# Fitting a nanobody to an AlpA family regulator

A loop and the neighboring helix form the surface this nanobody covers on its target, an AlpA family phage regulatory protein from Pseudomonadota. Nothing here is measured: all structures and outcomes are computed predictions.

Target: MKNETELEKYIRPAQLVKERFVPFSAPTLWRKVKDGNFPKPLKINGITAWPLSVIRAWQQQVSGGAEQEAA

Starting nanobody: QVQLQESGGGLVQAGGSLRLSCAASGRTSSLKTMGWFRQAPGKEREFVATIYLEPGVAYYTDSVKGRFTISRDNAKNTVYLQMNSLKPDDTAVYYCAAAGNIVFNIDNESYYRYWGQGTQVTVSS

Structure prediction before any mutation:
């Protein structure tokens, strides 16, 4: 059977950095978003946040990309 | 190699609805991002909506939020754009676009590798 539906977690910018979801500082986070090197956030009732599932997809992609290039 | 085929365009009166479909064929298992752009006469092509096929998270341009919904059916390798409350300003050729990676700058068309031929949507007043 497919996994049960889980509630999506939304990670705010401060939490993203302080909880070490990303290995870089807040200024670097926003630079990467601006430059197209990190997923865009959503705005939920005016609040900026990322779905955890999107952060996980980013993590997998940057790991897979590094392995491809290393070969 | 991926081919994208749009369908569902047409003529509709203001306030009406249309559903666009984009069927992907070829090496579709590599696709991770699919979305819609549109180009009105005399204007640059602009972002409408995109969805990550996994985990199903969608992004929209501000002018369509609340009216348009992008969804996917991964078993059919198809994405849909449900367009409600259509306005004359929505008149455009709608293009399906796709990429083999999670596109971060989702509104920048240069990150989408595959493109359909487009389908015309005309909204009369």
């Amino acid at each position: 059977m497919k996994n049960e539906t889980e509630l999506e977690k939304y990670i705010r910018p401060a939490q993203l950095v302080k909880e070490r979801f990303v290995p870089f500082s807040a200024p670097t986070l926003w630079r990467k978003v601006k430059d197209g090197n990190f997923p865009k956030p959503l705005k939920i009732n005016g609040i900026t946040a990322w779905p955890l599932s999107v952060i996980r997809a980013w993590q997998q992609q940057v790991s897979g990309g590094a392995e491809q290039e290393a070969a | 190699q991926v081919q994208l085929q749009e369908s569902g365009g047409g003529l509709v009166q203001a306030g009406g609805s249309l559903r666009l479909s984009c069927a992907a064929s070829g090496r579709t298992s590599s696709l991770k991002t699919m979305g819609w752009f549109r180009q009105a006469p005399g204007k640059e092509r602009e972002f409408v909506a995109t969805i990550y096929l996994e985990p199903g998270v969608a992004y929209y341009t501000d002018s369509v939020k609340g009216r348009f919904t992008i969804s996917r059916d991964n078993a059919k390798n198809t994405v849909y754009l449900q367009m409600n409350s259509l306005k004359p300003d929505d008149t455009a050729v709608y293009y399906c676009a796709a990429a083999g990676n999670i596109v971060f700058n989702i509104d920048n068309e240069s990150y989408y590798r595959y493109w359909g031929q487009g389908t015309q949507v005309t909204v009369s007043s």

Numbering is sequential along each chain, with no antibody scheme. The binder's CDR2 meets the target around Leu42 and Val54, while CDR3 spans target Gly36 to Lys40 and reaches Gln61. Each trial makes substitutions in the parent, the best binder so far.

## Trial 1: P55V and D107E

Q: Binder Pro55 rests on target Ser53, and Asp107 grazes target Lys40. Is this variant likely to gain or lose affinity?

A: Likely to gain, and it becomes the parent. Val55 keeps the Ser53 contact, while Glu107 has no steady partner. The contacts don't explain the gain.

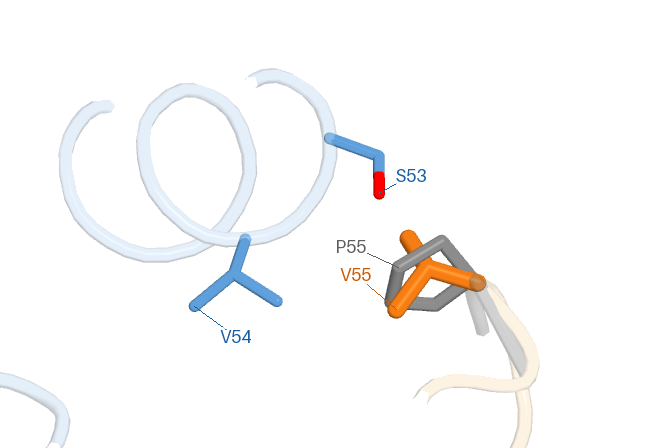
P55V near target Ser53 and Val54, with the old side chain gray, the new one orange and target residues blue. Dashes in these pictures mark polar contacts in a single prediction; some don't hold up in repeat predictions, and the text doesn't count them.

## Trial 2: Y52N and V55Q

Q: Binder Tyr52 lies against target Val54, and Val55 against Ser53. With only these substitutions, would binding stay the same?

A: No, predicted binding drops sharply, and no reliable pose emerges. Two polar amides may cover this patch poorly.

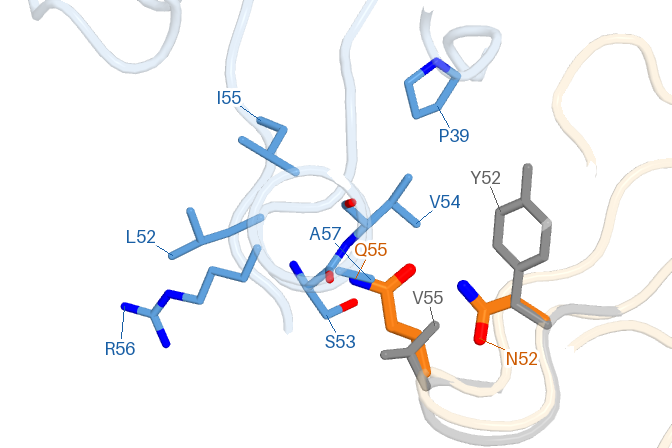
Y52N and V55Q laid onto the parent's pose, near target Ser53 and Val54.

## Trial 3: Y52D and N101T

Q: Binder Tyr52 covers target Val54, while Asn101 brushes Gln61 and Gln68. Is the variant predicted to bind more strongly?

A: No, it appears far weaker and cannot be placed confidently. A charge beside nonpolar Val54 could be costly, though N101T may contribute.

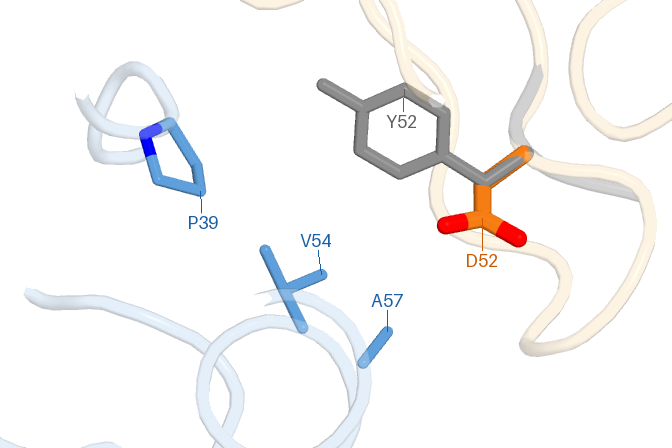
Y52D laid onto the parent's pose, near target Pro39 and Val54.

## Trial 4: F104Y

Q: Binder Phe104 nestles against target Gly36, Asn37, Phe38, Pro39 and Trp58. Is affinity likely to rise or fall?

A: Likely to rise, and F104Y joins the parent. Tyrosine preserves the packing and adds a hydrogen bond to target Gln61, presumably through its hydroxyl, which may explain the gain.

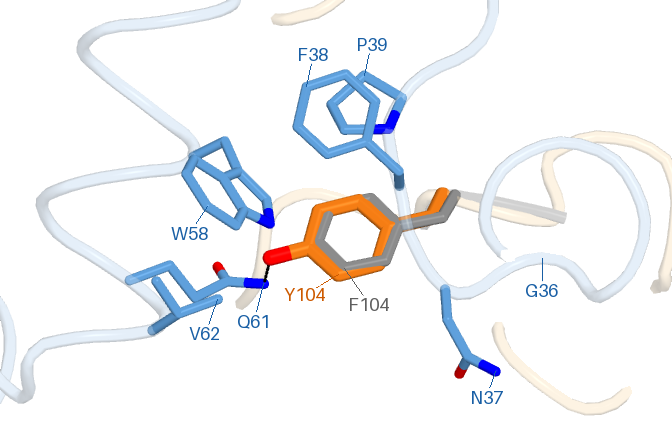
F104Y among target Pro39, Trp58 and Gln61.

## Trial 5: Y59F and I106D

Q: Binder Tyr59 touches target Lys40 and Leu42 and hydrogen bonds to the Lys40 backbone. Ile106 also leans on Lys40. Would binding hold?

A: No, it is expected to fall steeply, with no dependable pose. Phenylalanine lacks the hydroxyl for that bond and aspartate offers little nonpolar surface, so either could be responsible.

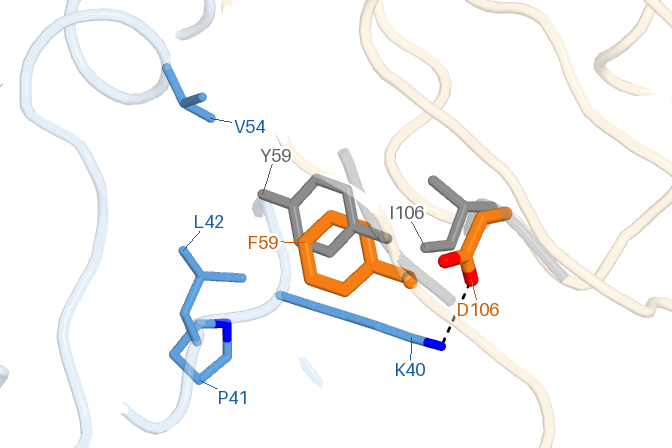
Y59F and I106D around target Lys40 and Leu42.

## Trial 6: V55S

Q: Binder Val55 sits on target Ser53. Is V55S predicted to bind more strongly?

A: No, it appears weaker. The new serine only skims target Ser53 and Val54, suggesting that some nonpolar bulk helps here.

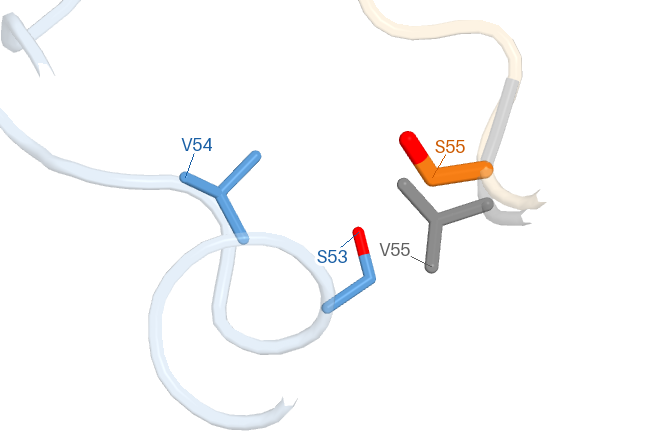
V55S beside target Ser53 and Val54.

## Trial 7: R113K

Q: Binder Arg113 has no consistent target contact. Is R113K likely to gain or lose affinity?

A: Likely neither, so the parent stays. Lysine keeps the charge and reaches target Ala71, a contact at the chain's end that seems to add little.

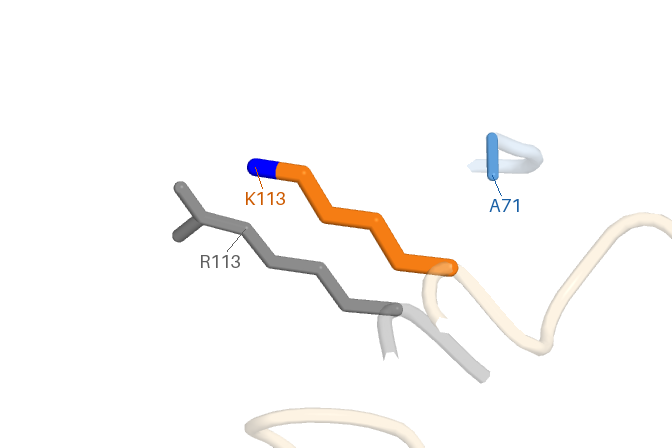
R113K and target Ala71.

## Trial 8: I102S and Y104L

Q: Binder Ile102 presses on target Ala57 and Gln61, its backbone hydrogen bonding to Gln61. Tyr104 bridges the target's loop and helix. Would binding be unchanged?

A: No, a large loss is predicted, and the pose is uncertain. Shrinking two neighboring side chains probably strips away too much packing.

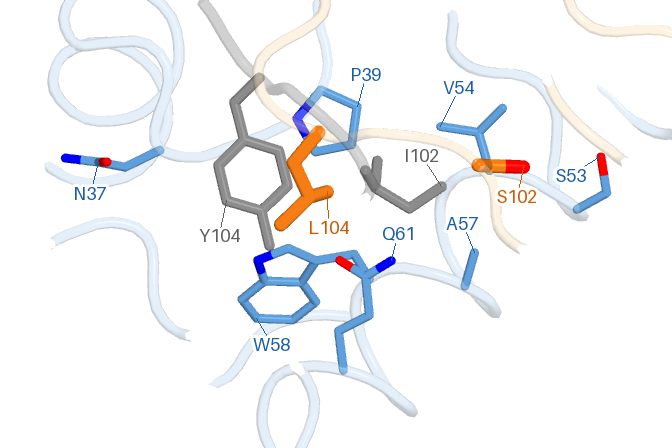
I102S and Y104L near target Pro39, Ala57, Trp58 and Gln61.

## Trial 9: I102L and Y111K

Q: Binder Ile102 contacts target Ala57 and Gln61, while Tyr111 has no steady partner. Is tighter binding predicted?

A: Yes, it appears tighter, and both substitutions enter the parent. Leu102 keeps the same contacts, Lys111 makes no lasting ones, and binder Asn105 loosens from target Gly36. Leucine may fit the helix better, but the contacts don't identify a cause.

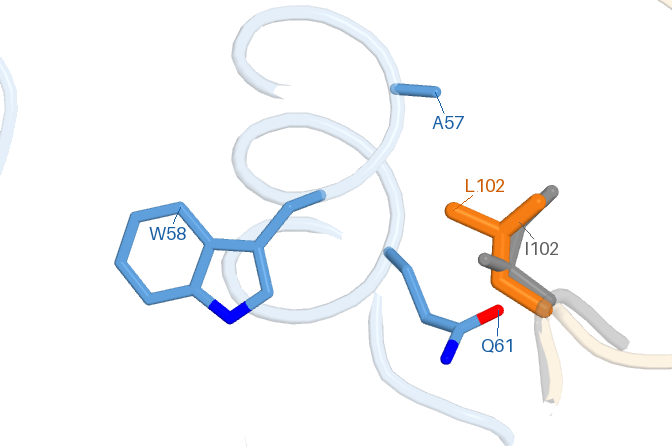
I102L against target Ala57, Trp58 and Gln61.

## Trial 10: Y52F and L102T

Q: Binder Tyr52 meets target Val54, and Leu102 meets Ala57 and Gln61. Is affinity likely to improve or decline?

A: Likely to decline greatly, with no trustworthy pose. Threonine may be too small and polar for this spot, but the missing tyrosine hydroxyl could also matter.

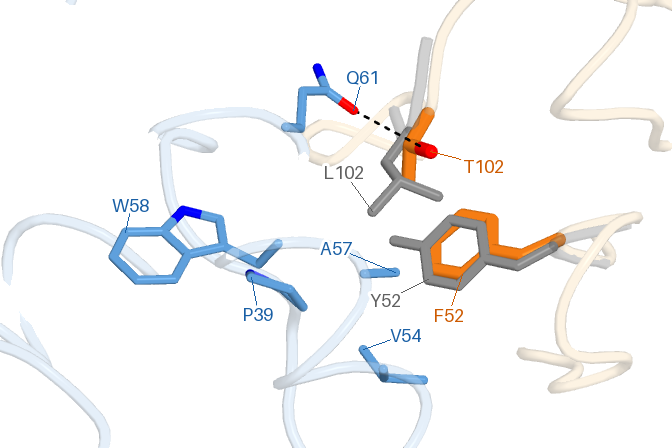
Y52F and L102T near target Val54, Ala57 and Gln61.

## Trial 11: I106T

Q: Binder Ile106 lies along target Lys40. If I106T were the only difference, would binding remain the same?

A: Yes, roughly, by prediction, and the parent keeps isoleucine. Thr106 hardly reaches Lys40, so close packing here seems dispensable.

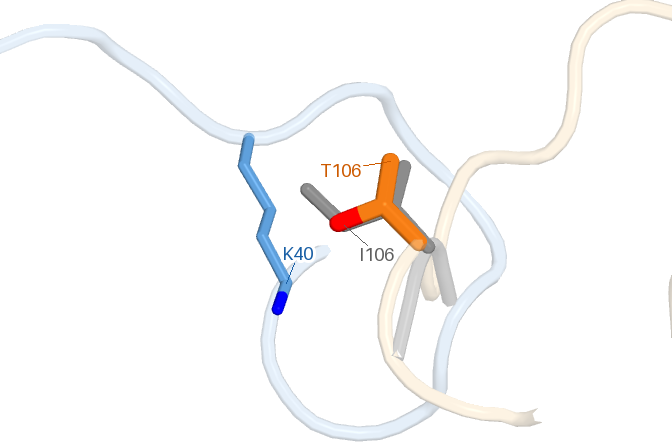
I106T beside target Lys40.

## Trial 12: Y52F and V55Y

Q: Binder Tyr52 and Val55 cover target Val54 and Ser53. Is the variant predicted to bind more strongly?

A: No, it appears much weaker. Both contacts persist and Tyr55 adds target Ala57. Binder Tyr104, however, leaves target Gly36 and Asn37 and packs against Gln61, while binder Asn105 regains Gly36. The bulky ring at 55 may disturb the fit, though Y52F could share the blame.

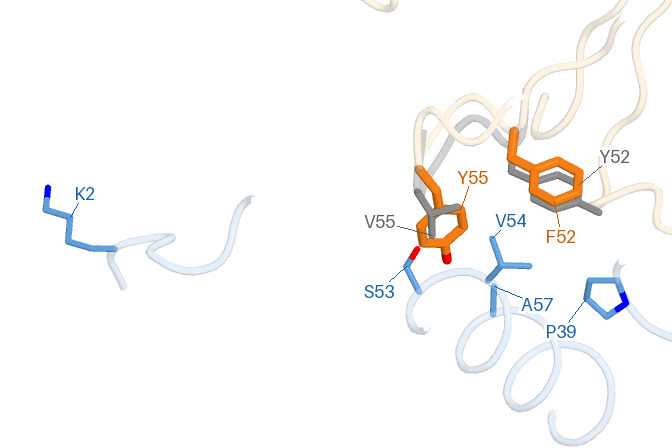
Y52F and V55Y near target Ser53, Val54 and Ala57.

## Trial 13: Y104N and N105T

Q: Binder Tyr104 touches target Gly36 through Pro39, Trp58 and Gln61, while Asn105 grazes Gly36. Is a gain or loss of affinity likely?

A: A large loss is likely. Asn104 hydrogen bonds to the target's Gly36 backbone but gives up Asn37, Trp58 and Gln61, and Thr105 only brushes the loop. The new bond probably cannot replace a ring.

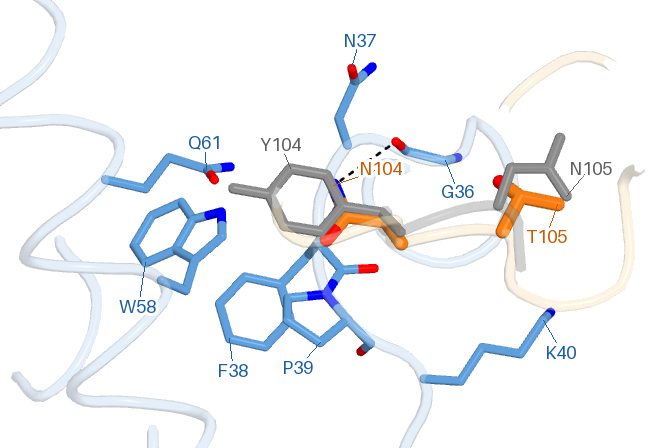
Y104N and N105T near target Gly36, Pro39 and Trp58.

## Trial 14: Y59E

Q: Binder Tyr59 holds the backbone of target Lys40 and rests on Lys40 and Leu42. Would Y59E alone leave binding unchanged?

A: No, predicted binding falls a long way. Glu59 retains only Leu42, although binder Asn105 regains target Gly36. Despite the nearby lysine's positive charge, this site seems to prefer a ring and a hydrogen bond donor.

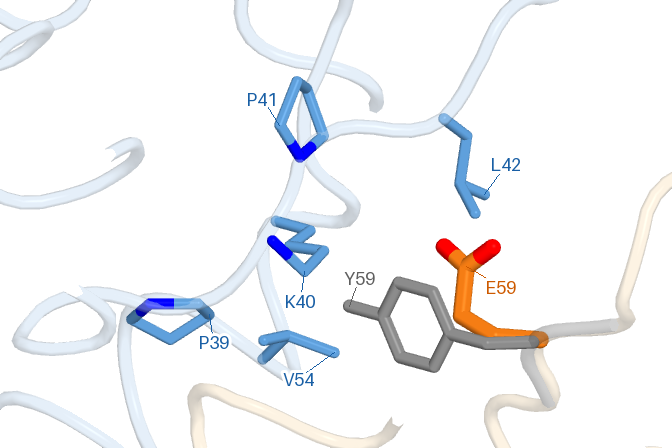
Y59E near target Lys40 and Leu42.

## Trial 15: L102S and I106D

Q: Binder Leu102 sits against target Ala57 and Gln61, and Ile106 against Lys40. Is stronger binding predicted?

A: No, it appears far weaker, without a convincing pose. Lost packing at 102 is a plausible cause, but tolerance of threonine at 106 doesn't clear aspartate.

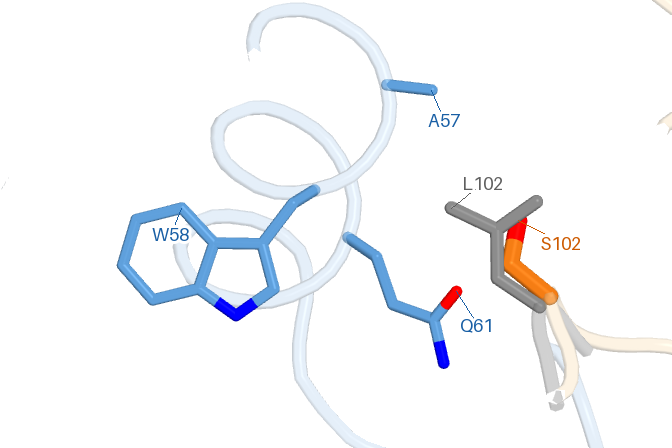
L102S near target Ala57, Trp58 and Gln61.

## Trial 16: Y59W and Y104G

Q: Binder Tyr59 grips target Lys40 and Leu42, while Tyr104 spans Gly36 through Pro39, Trp58 and Gln61. Which way is affinity likely to move?

A: Likely far down. Trp59 keeps the packing without the hydrogen bond, and Gly104 makes just a backbone bond to target Gly36. The binder shifts: its Tyr52 and Leu102 reach target Pro39, Tyr52 bonds to the Lys40 backbone, and its Val57 leaves target Pro51. These new contacts apparently cannot offset the losses.

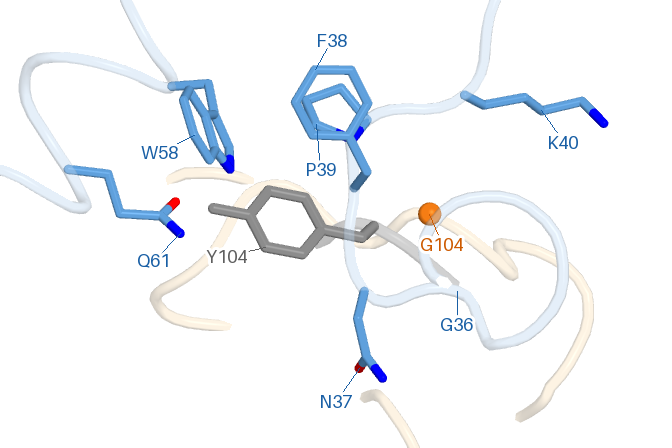
Y104G near target Gly36, Pro39 and Trp58.

## Trial 17: Y52F and L102S

Q: Binder Tyr52 touches target Val54, and Leu102 touches Ala57 and Gln61. With only these differences, would binding stay the same?

A: No, a steep decrease is predicted. Phe52 still covers Val54, but Ser102 barely meets Gln61, and binder Tyr104 loses target Asn37. The contacts point toward position 102, though neither substitution is tested alone.

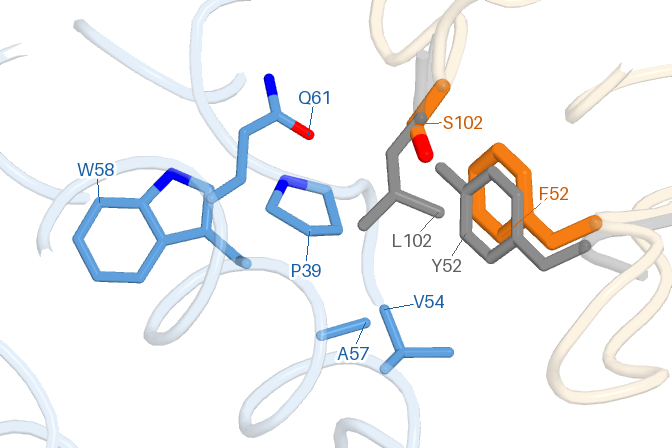
Y52F and L102S near target Val54, Ala57 and Gln61.

## What this target wants

The best design comes from trial 9 and carries P55V, I102L, F104Y, D107E and Y111K. It is predicted to bind far better than the start, with a confidently modelled interface.

Final nanobody: QVQLQESGGGLVQAGGSLRLSCAASGRTSSLKTMGWFRQAPGKEREFVATIYLEVGVAYYTDSVKGRFTISRDNAKNTVYLQMNSLKPDDTAVYYCAAAGNLVYNIENESKYRYWGQGTQVTVSS

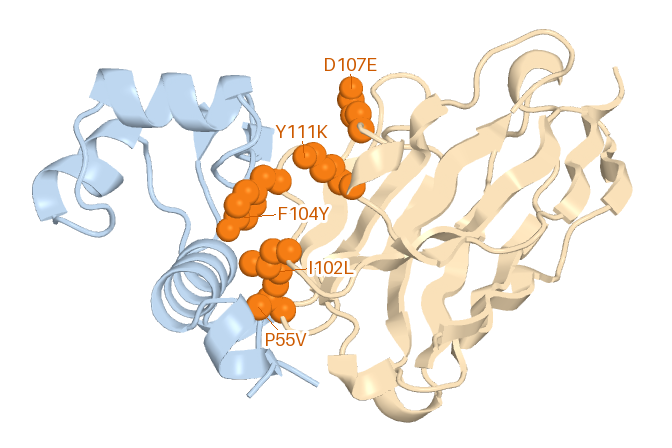
The final complex, with the target pale blue, the binder pale orange and side chains that differ from the start as orange spheres.

The predictions favor tyrosine at binder position 104, covering the target's loop and Trp58 while bonding to Gln61, and at 59, bonding to the target's Lys40 backbone. Along the target's helix, they favor leucine at 102, compact nonpolar valine at 55 and tyrosine at 52, although 52 and 102 only ever change alongside other positions. Binder Val57 adds packing on target Pro51 and Val54, and binder Lys32 forms a salt bridge with target Glu69; neither is varied.

Binder position 106 tolerates threonine, and 113 tolerates lysine. The models argue against glutamate at 59 and serine at 55 and, from paired substitutions only, against losing the ring at 104, replacing Tyr52, or putting small polar residues at 102.